The target is a polypeptide N-acetylgalactosaminyltransferase from Chromadorea.

Target sequence: MKEVAFDQDKFYPAVEPPDEANGELKNMAAKKCVDTQFKGGSERFELRKCISEDASGGGEQNLRLSFWQDIRPKTRTMCFDVSTSTVRAPVVLFGCHGMKGNQEFRYRMSTKQLFHPVSNQCMDCDPERGEIFMNPCDHSKLSQKWEWQNLNEDVIRERHHKEVDL

Starting minibinder: MSAEEKLEEITELFLEIQDTDEPSIRYRSQERIRILLMSILTKDGLLSEAEAEEYREEVRKAESPKELFPIFMRLLEAYKKQQQ

In silico complex, binder last:
């Protein structure tokens, strides 16, 4: 272990930077919202009627696209996780680790797609069955278009200003 | 990761916190420190379970790098004693 001198006066407080988006995440083809359904680890979840439109179903639909570049329910530290690169790869919940990888998503405002860099795929769905999965990105597919209830465009632009696909 | 590797990474993270002008890097480093401290306090047996549990609570409560730093120094001291 090296001897190191620290300057504790420079240990300024740190707060979590703002989310890129939050609230309901609605699929434009299904006209339904992602619902994590209070599911546990390694479990899949589905689209359900959006609570803002019909509260009778209940569920867990208030999500965050966080500073960590992951998607998680507002009230829990369980993150969307994609561990394979196959066509129709499942999306499950897994404990958030904050290290990107299988949990990293980018919201492309221009195409309204949720891109997963590690698998090079986009979030997709079966609108009739409400099933959520990953597929090769195709910006012509309405099933791959998603809208956030609250989108923080300025945060996305500032954080990703060097990327071609915003 | 060994306890030594964890402590070496925490050292680099505190140096980054003191030297960066970017709040997001400072926040990311702080949260990584929290994870590594919890891992040492849970898996590496440097302190008695009673003392380790007290520090785990302090790690959970800490709201700044200044509050995490004494915990890191205590673990570094304990590690160095084991190496004598």
């Amino acid at each position: 272990m090296k001897e190191v001198a620290f300057d504790q006066d420079k240990f300024y407080p740190a707060v979590e930077p703002p989310d890129e988006a939050n609230g309901e995440l609605k699929n434009m083809a299904a006209k339904k919202c992602v619902d994590t359904q209070f599911k546990g680890g390694s479990e899949r979840f589905e689209l359900r009627k959006c609570i803002s439109e019909d509260a009778s179903g209940g569920g867990e639909q208030n999500l965050r696209l966080s500073f960590w570049q992951d998607i998680r329910p507002k009230t829990r530290t369980m993150c969307f996780d994609v561990s394979t690169s196959t066509v129709r790869a499942p999306v499950v919940l897994f404990g958030c680790h904050g290290m990107k990888g299988n949990q990293e998503f980018r919201y492309r405002m221009s195409t309204k797609q949720l891109f997963h860099p590690v698998s090079n795929q986009c979030m997709d769905c079966d609108p009739e069955r409400g099933e959520i999965f990953m597929n090769p990105c195709d910006h012509s597919k309405l099933s791959q278009k998603w809208e956030w209830q609250n989108l923080n465009e300025d945060v996305i632009r500032e954080r990703h200003h060097k990327e071609v696909d915003l | 990761m060994s306890a030594e590797e964890k402590l070496e990474e925490i050292t680099e993270l505190f140096l980054e916190i003191q030297d960066t002008d970017e709040p997001s890097i400072r926040y990311r480093s702080q949260e990584r420190i929290r994870i590594l401290l919890m891992s040492i306090l849970t898996k590496d047996g440097l302190l008695s379970e009673a003392e380790a549990e007290e520090y785990r609570e302090e790690v959970r409560k800490a709201e700044s790098p200044k509050e995490l730093f004494p915990i890191f120094m205590r673990l570094l001291e304990a590690y160095k004693k084991q190496q004598q």

All structures and binding outcomes here are predictions, and none has been checked by experiment.

The first mutant introduces R28G into the starting design, which is the template until a better one replaces it. Binder R28, on helix 2, lies against target F67 and W68. The mutant is expected to be a weaker binder. Glycine hardly reaches either ring, and the lost packing probably outweighs the hydrogen bonds gained elsewhere with the target backbone.

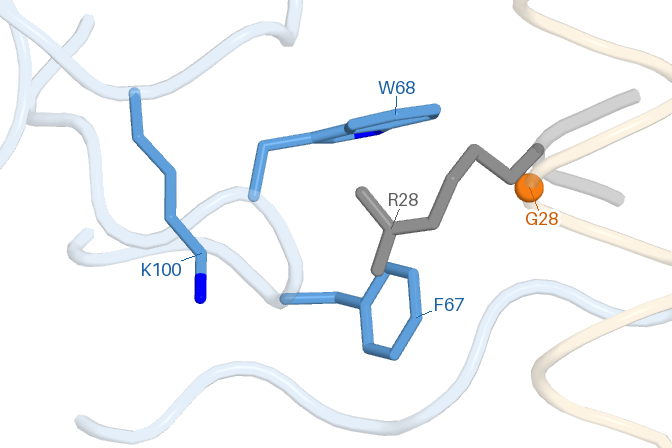
R28G is shown with target F67, W68 and K100, with the old side chain in gray, the new one in orange and target residues in blue. Throughout, dashed lines are the polar contacts of just the one model drawn; the discussion ignores those that don't recur across predictions.

E31K reverses the charge of a helix 2 residue that rests on target W68. The substitution is computed to be strongly unfavorable. No reliable binding pose emerges, so contacts cannot show whether charge or shape is responsible.

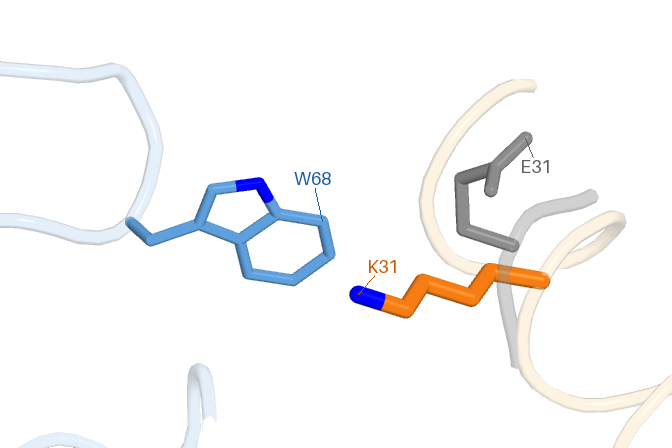
E31K is shown beside target W68.

Y27W replaces a helix 2 tyrosine that contacts target A14, V15, E16, P17, F67 and W68 and hydrogen-bonds to E16. A much weaker binder is expected. The mutant cannot be placed on the target with confidence; the larger indole, which lacks the hydroxyl, may suit this site poorly.

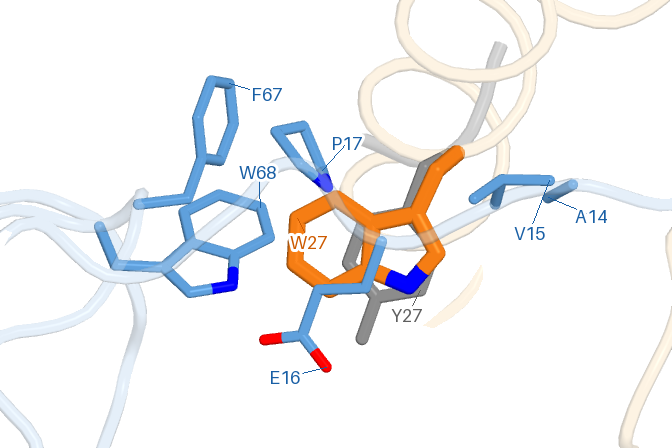
Y27W is shown among target A14, V15, E16, P17, F67 and W68.

On helix 1, F14W enlarges a side chain that sits against target F6 and F11. This change is computed to be unfavorable. Tryptophan keeps both partners, so the contacts offer no clear explanation, although its bulk may be harder to accommodate.

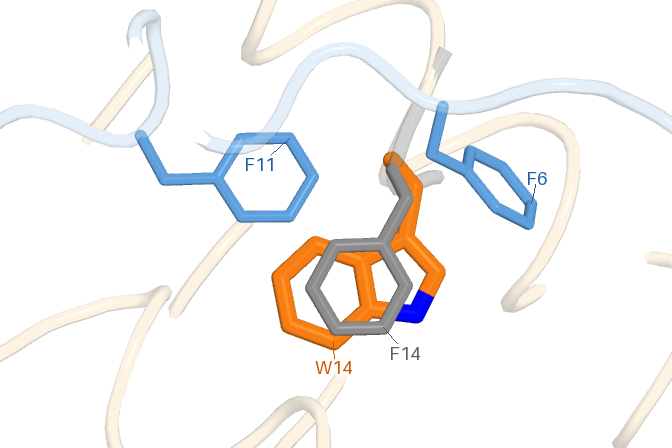
F14W is shown with target F6 and F11.

P65D alters a helix 4 proline that touches target F11. The mutant is expected to be a far weaker binder, and it has no dependable pose. One plausible cause is the cost of placing a carboxylate against a nonpolar ring.

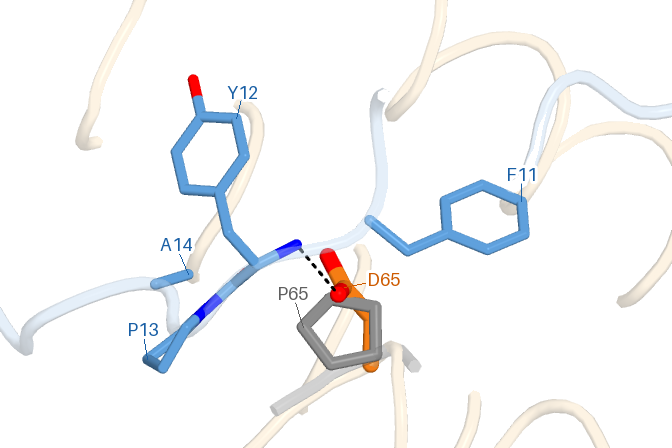
P65D appears with target F11, Y12, P13 and A14.

I35F changes a helix 2 residue that only grazes target H97. The substitution is computed to be favorable, and this mutant becomes the template. The phenylalanine makes no persistent contact with the target, leaving the gain unexplained by direct packing.

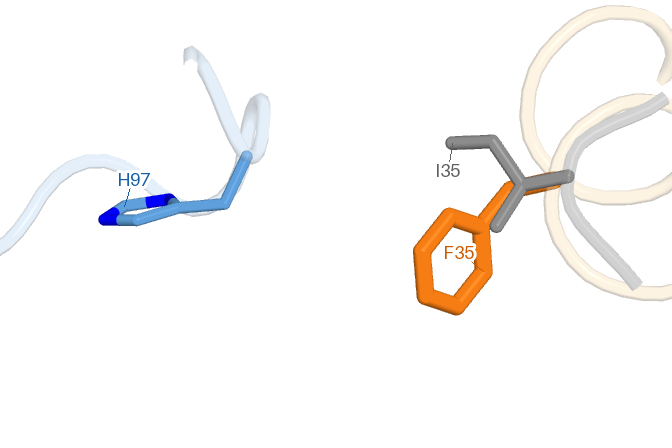
I35F is shown near target H97.

F14D puts an acidic side chain in place of the binder ring that meets target F6 and F11. The result is computed to be highly unfavorable. The binder shifts: D14 loses target F11, contacts V4 and F6, and hydrogen-bonds to the A5 backbone. Despite new contacts elsewhere, binder T11 and L15 leave target F6, and binder L7 leaves target M1. A charge appears to be a poor match for this aromatic patch.

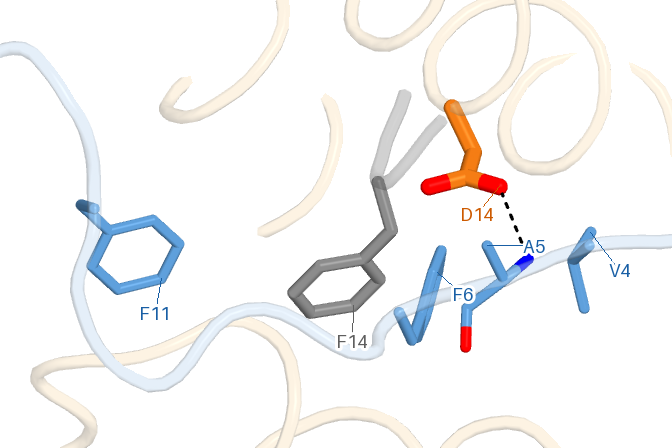
F14D is shown with target V4, A5, F6 and F11.

R26L removes a helix 2 arginine that leans on target Y12. Predicted binding is essentially unchanged, and the template keeps R26. Leucine only brushes target A14, suggesting that the arginine's packing contributes little in this template.

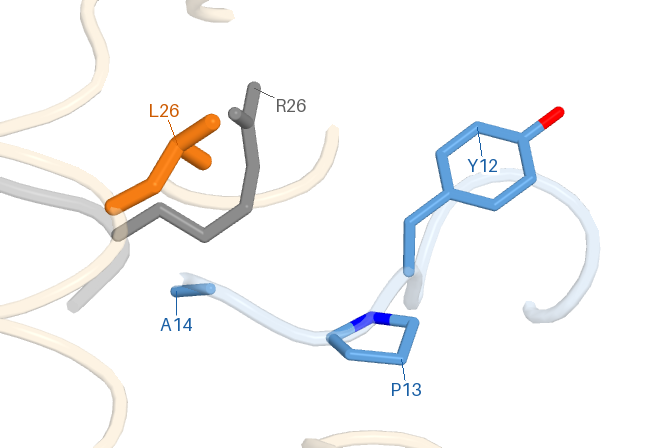
R26L appears with target Y12, P13 and A14.

F14L exchanges the ring facing target F6 and F11 for a smaller, branched side chain. This mutant is expected to be a stronger binder and is adopted as the template. Leucine retains both contacts. Taken with the tryptophan and aspartate results, this suggests that the site prefers a compact nonpolar group and does not require an aromatic one.

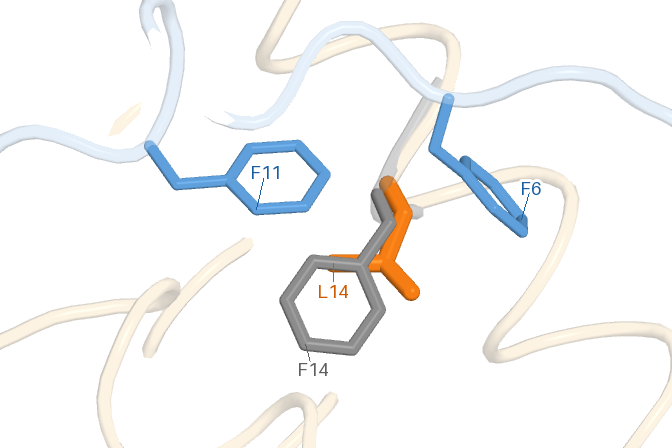
F14L is shown with target F6 and F11.

The next mutant combines I17V on helix 1 with S24G on helix 2. Binder I17 makes only marginal contact with target K10 and F11, while S24 rests against target F67. The pair is computed to be favorable, and both substitutions enter the template. V17 remains marginal, G24 skims target P17 and F67, and binder R26 gains a hydrogen bond to the target P13 backbone. Smaller residues may let the binder settle more closely, but neither substitution can be credited alone.

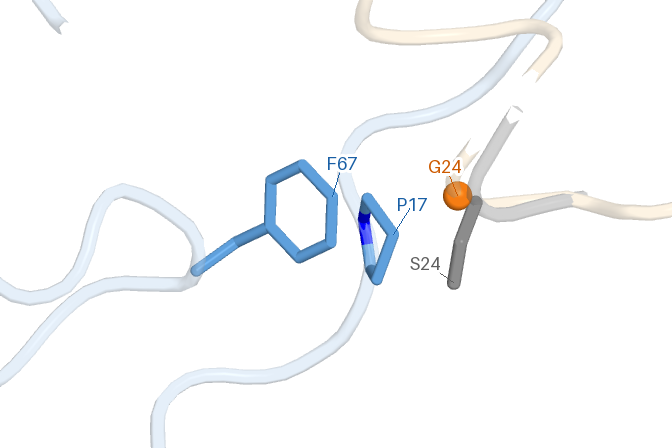
S24G is shown with target P17 and F67.

Q30R lengthens a helix 2 residue that contacts target A14 and hydrogen-bonds to its backbone. A far weaker binder is expected. No trustworthy pose is obtained; arginine may be too long to reproduce the glutamine's close approach to the backbone.

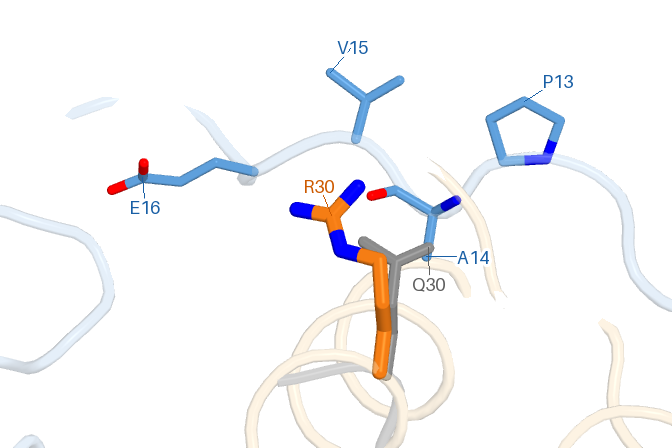
Q30R is overlaid on the template's pose, with target P13, A14, V15 and E16.

G24Y and R28Y together add aromatic rings to helix 2, where G24 lightly touches target P17 and F67, and R28 lies against F67 and W68. The combination is computed to be strongly unfavorable. Y24 contacts target P17, F67 and R159 and hydrogen-bonds to R159, while Y28 keeps only W68. Binder V17 and Q18 gain packing, but R26 loses its bond to target P13. The added bulk may disturb the seating of helix 2, although the two effects cannot be separated.

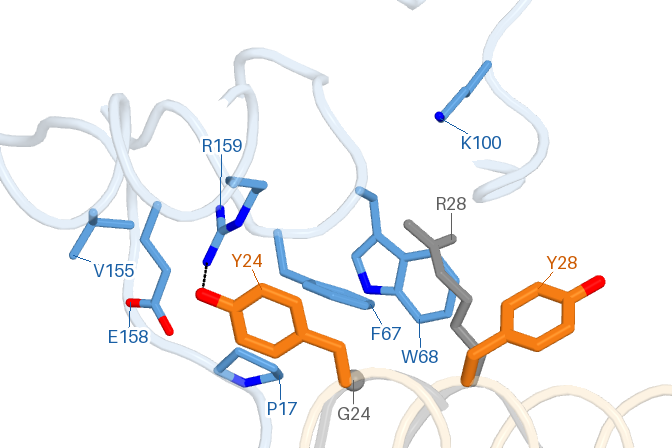
G24Y and R28Y are shown with target P17, F67, W68, K100, V155, E158 and R159.

Y27W is now made in the updated template, where the tyrosine still spans target A14 to P17, F67 and W68 and bonds to E16. The mutant is expected to be a much weaker binder. Tryptophan reaches the same residues but makes no hydrogen bond to E16, and the bond from binder R26 to target P13 also disappears. The tyrosine's hydroxyl and size probably both matter.

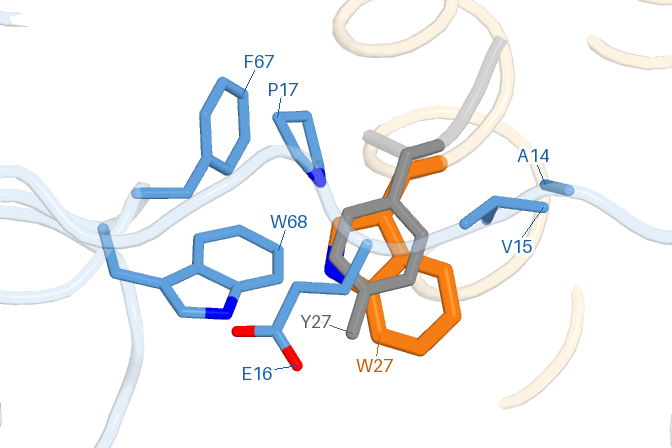
Y27W appears among target A14, V15, E16, P17, F67 and W68.

L14Y is paired with K66E. Binder L14 meets target F6 and F11, while K66, on helix 4, contacts F11 and shares a backbone-to-backbone hydrogen bond with it. Together the substitutions are computed to be highly unfavorable, and the binding pose is uncertain. A larger, more polar residue at binder position 14 would fit the earlier losses there, but the charge reversal could also be responsible.

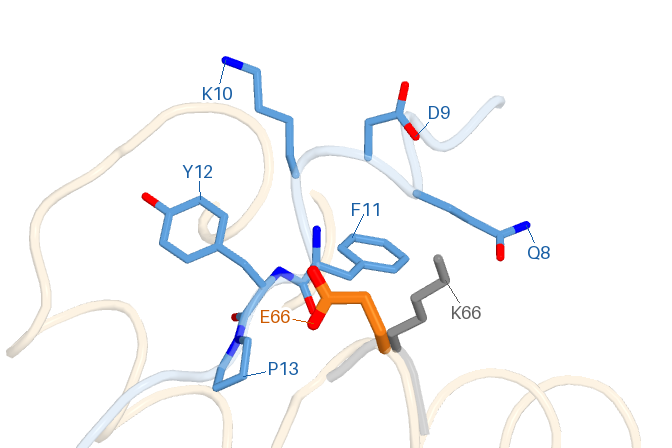
K66E is overlaid on the template's pose, with target Q8, D9, K10, F11, Y12 and P13.

S64M changes a loop serine just before helix 4 that touches target P13. The mutant is expected to be a far weaker binder. Methionine keeps that contact, but binder R26 no longer bonds to the P13 backbone. The longer side chain may crowd this stretch of the target.

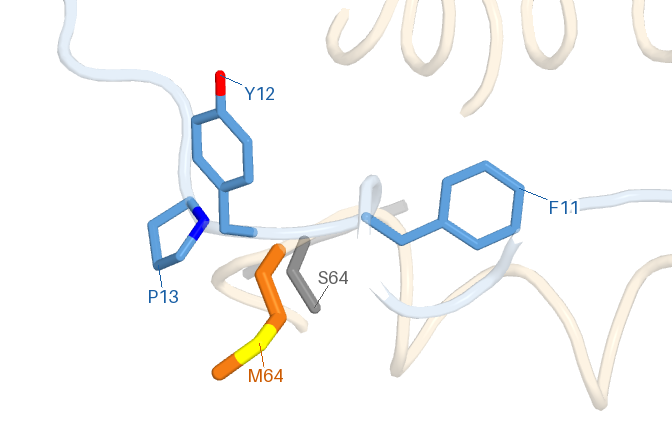
S64M is shown with target F11, Y12 and P13.

Another mutant joins Y27W with K66L. In the template, Y27 contacts target A14 to P17, F67 and W68 and bonds to E16, while K66 engages target F11. The pair is computed to be strongly unfavorable. L66 keeps the packing and backbone bond with F11 and adds contact with target Q8. W27 keeps the tyrosine's packing, but the bond to target E16 is lost, as is that from binder R26 to target P13. Y27W alone causes a large loss in this template, so it probably suffices to explain the result.

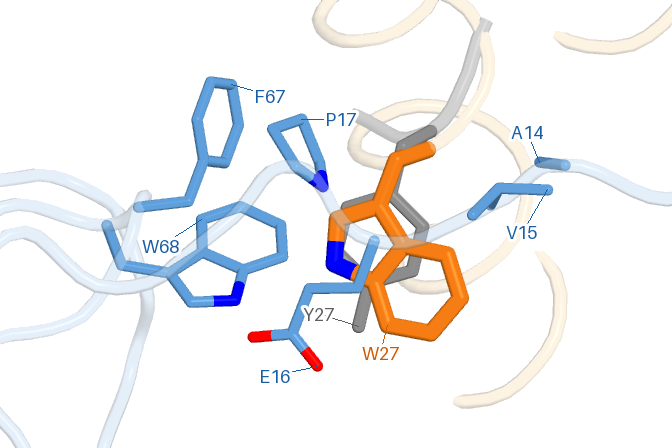
Y27W is shown with target A14, V15, E16, P17, F67 and W68.

The best design overall carries F14L, I17V, S24G and I35F, and is expected to be a much stronger binder than the starting design.

Final sequence: MSAEEKLEEITELLLEVQDTDEPGIRYRSQERIRFLLMSILTKDGLLSEAEAEEYREEVRKAESPKELFPIFMRLLEAYKKQQQ

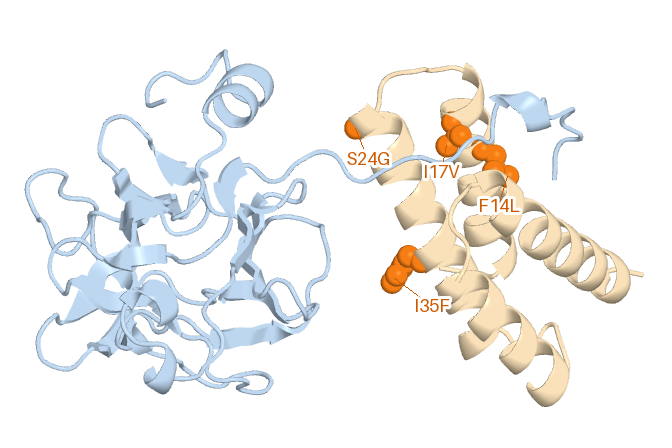
The whole final complex is shown with the target in pale blue, the binder in pale orange and side chains that differ from the start as orange spheres.

The predictions favor a binder that covers the target's N-terminal M1, V4, F6 and F11 with a largely nonpolar face of helices 1 and 4, including L7, T11, L14, L15, P65, F69, F72 and L76. At binder position 14, leucine does best among the residues tried, and tryptophan is disfavored. Aspartate should be avoided at both 14 and 65, which face target F11.

On binder helix 2, they favor tyrosine at 27, which combines broad packing with a hydrogen bond to target E16. They also favor arginine at 28 against target F67 and W68, glutamine at 30 for the target A14 backbone, and glutamate at 31 beside target W68. Tryptophan at 27, glycine at 28, arginine at 30 and lysine at 31 are all disfavored. Phenylalanine at 35 helps without a steady target contact.

Small binder residues are preferred at 64 and, as a pair, at 17 and 24. Several bulkier mutants lose the bond from binder R26 to the target P13 backbone, which may signal a well-seated binder, though its own contribution is not isolated. Apart from I35F, every mutant that clearly enlarges a side chain is computed to be unfavorable, even when it gains contacts.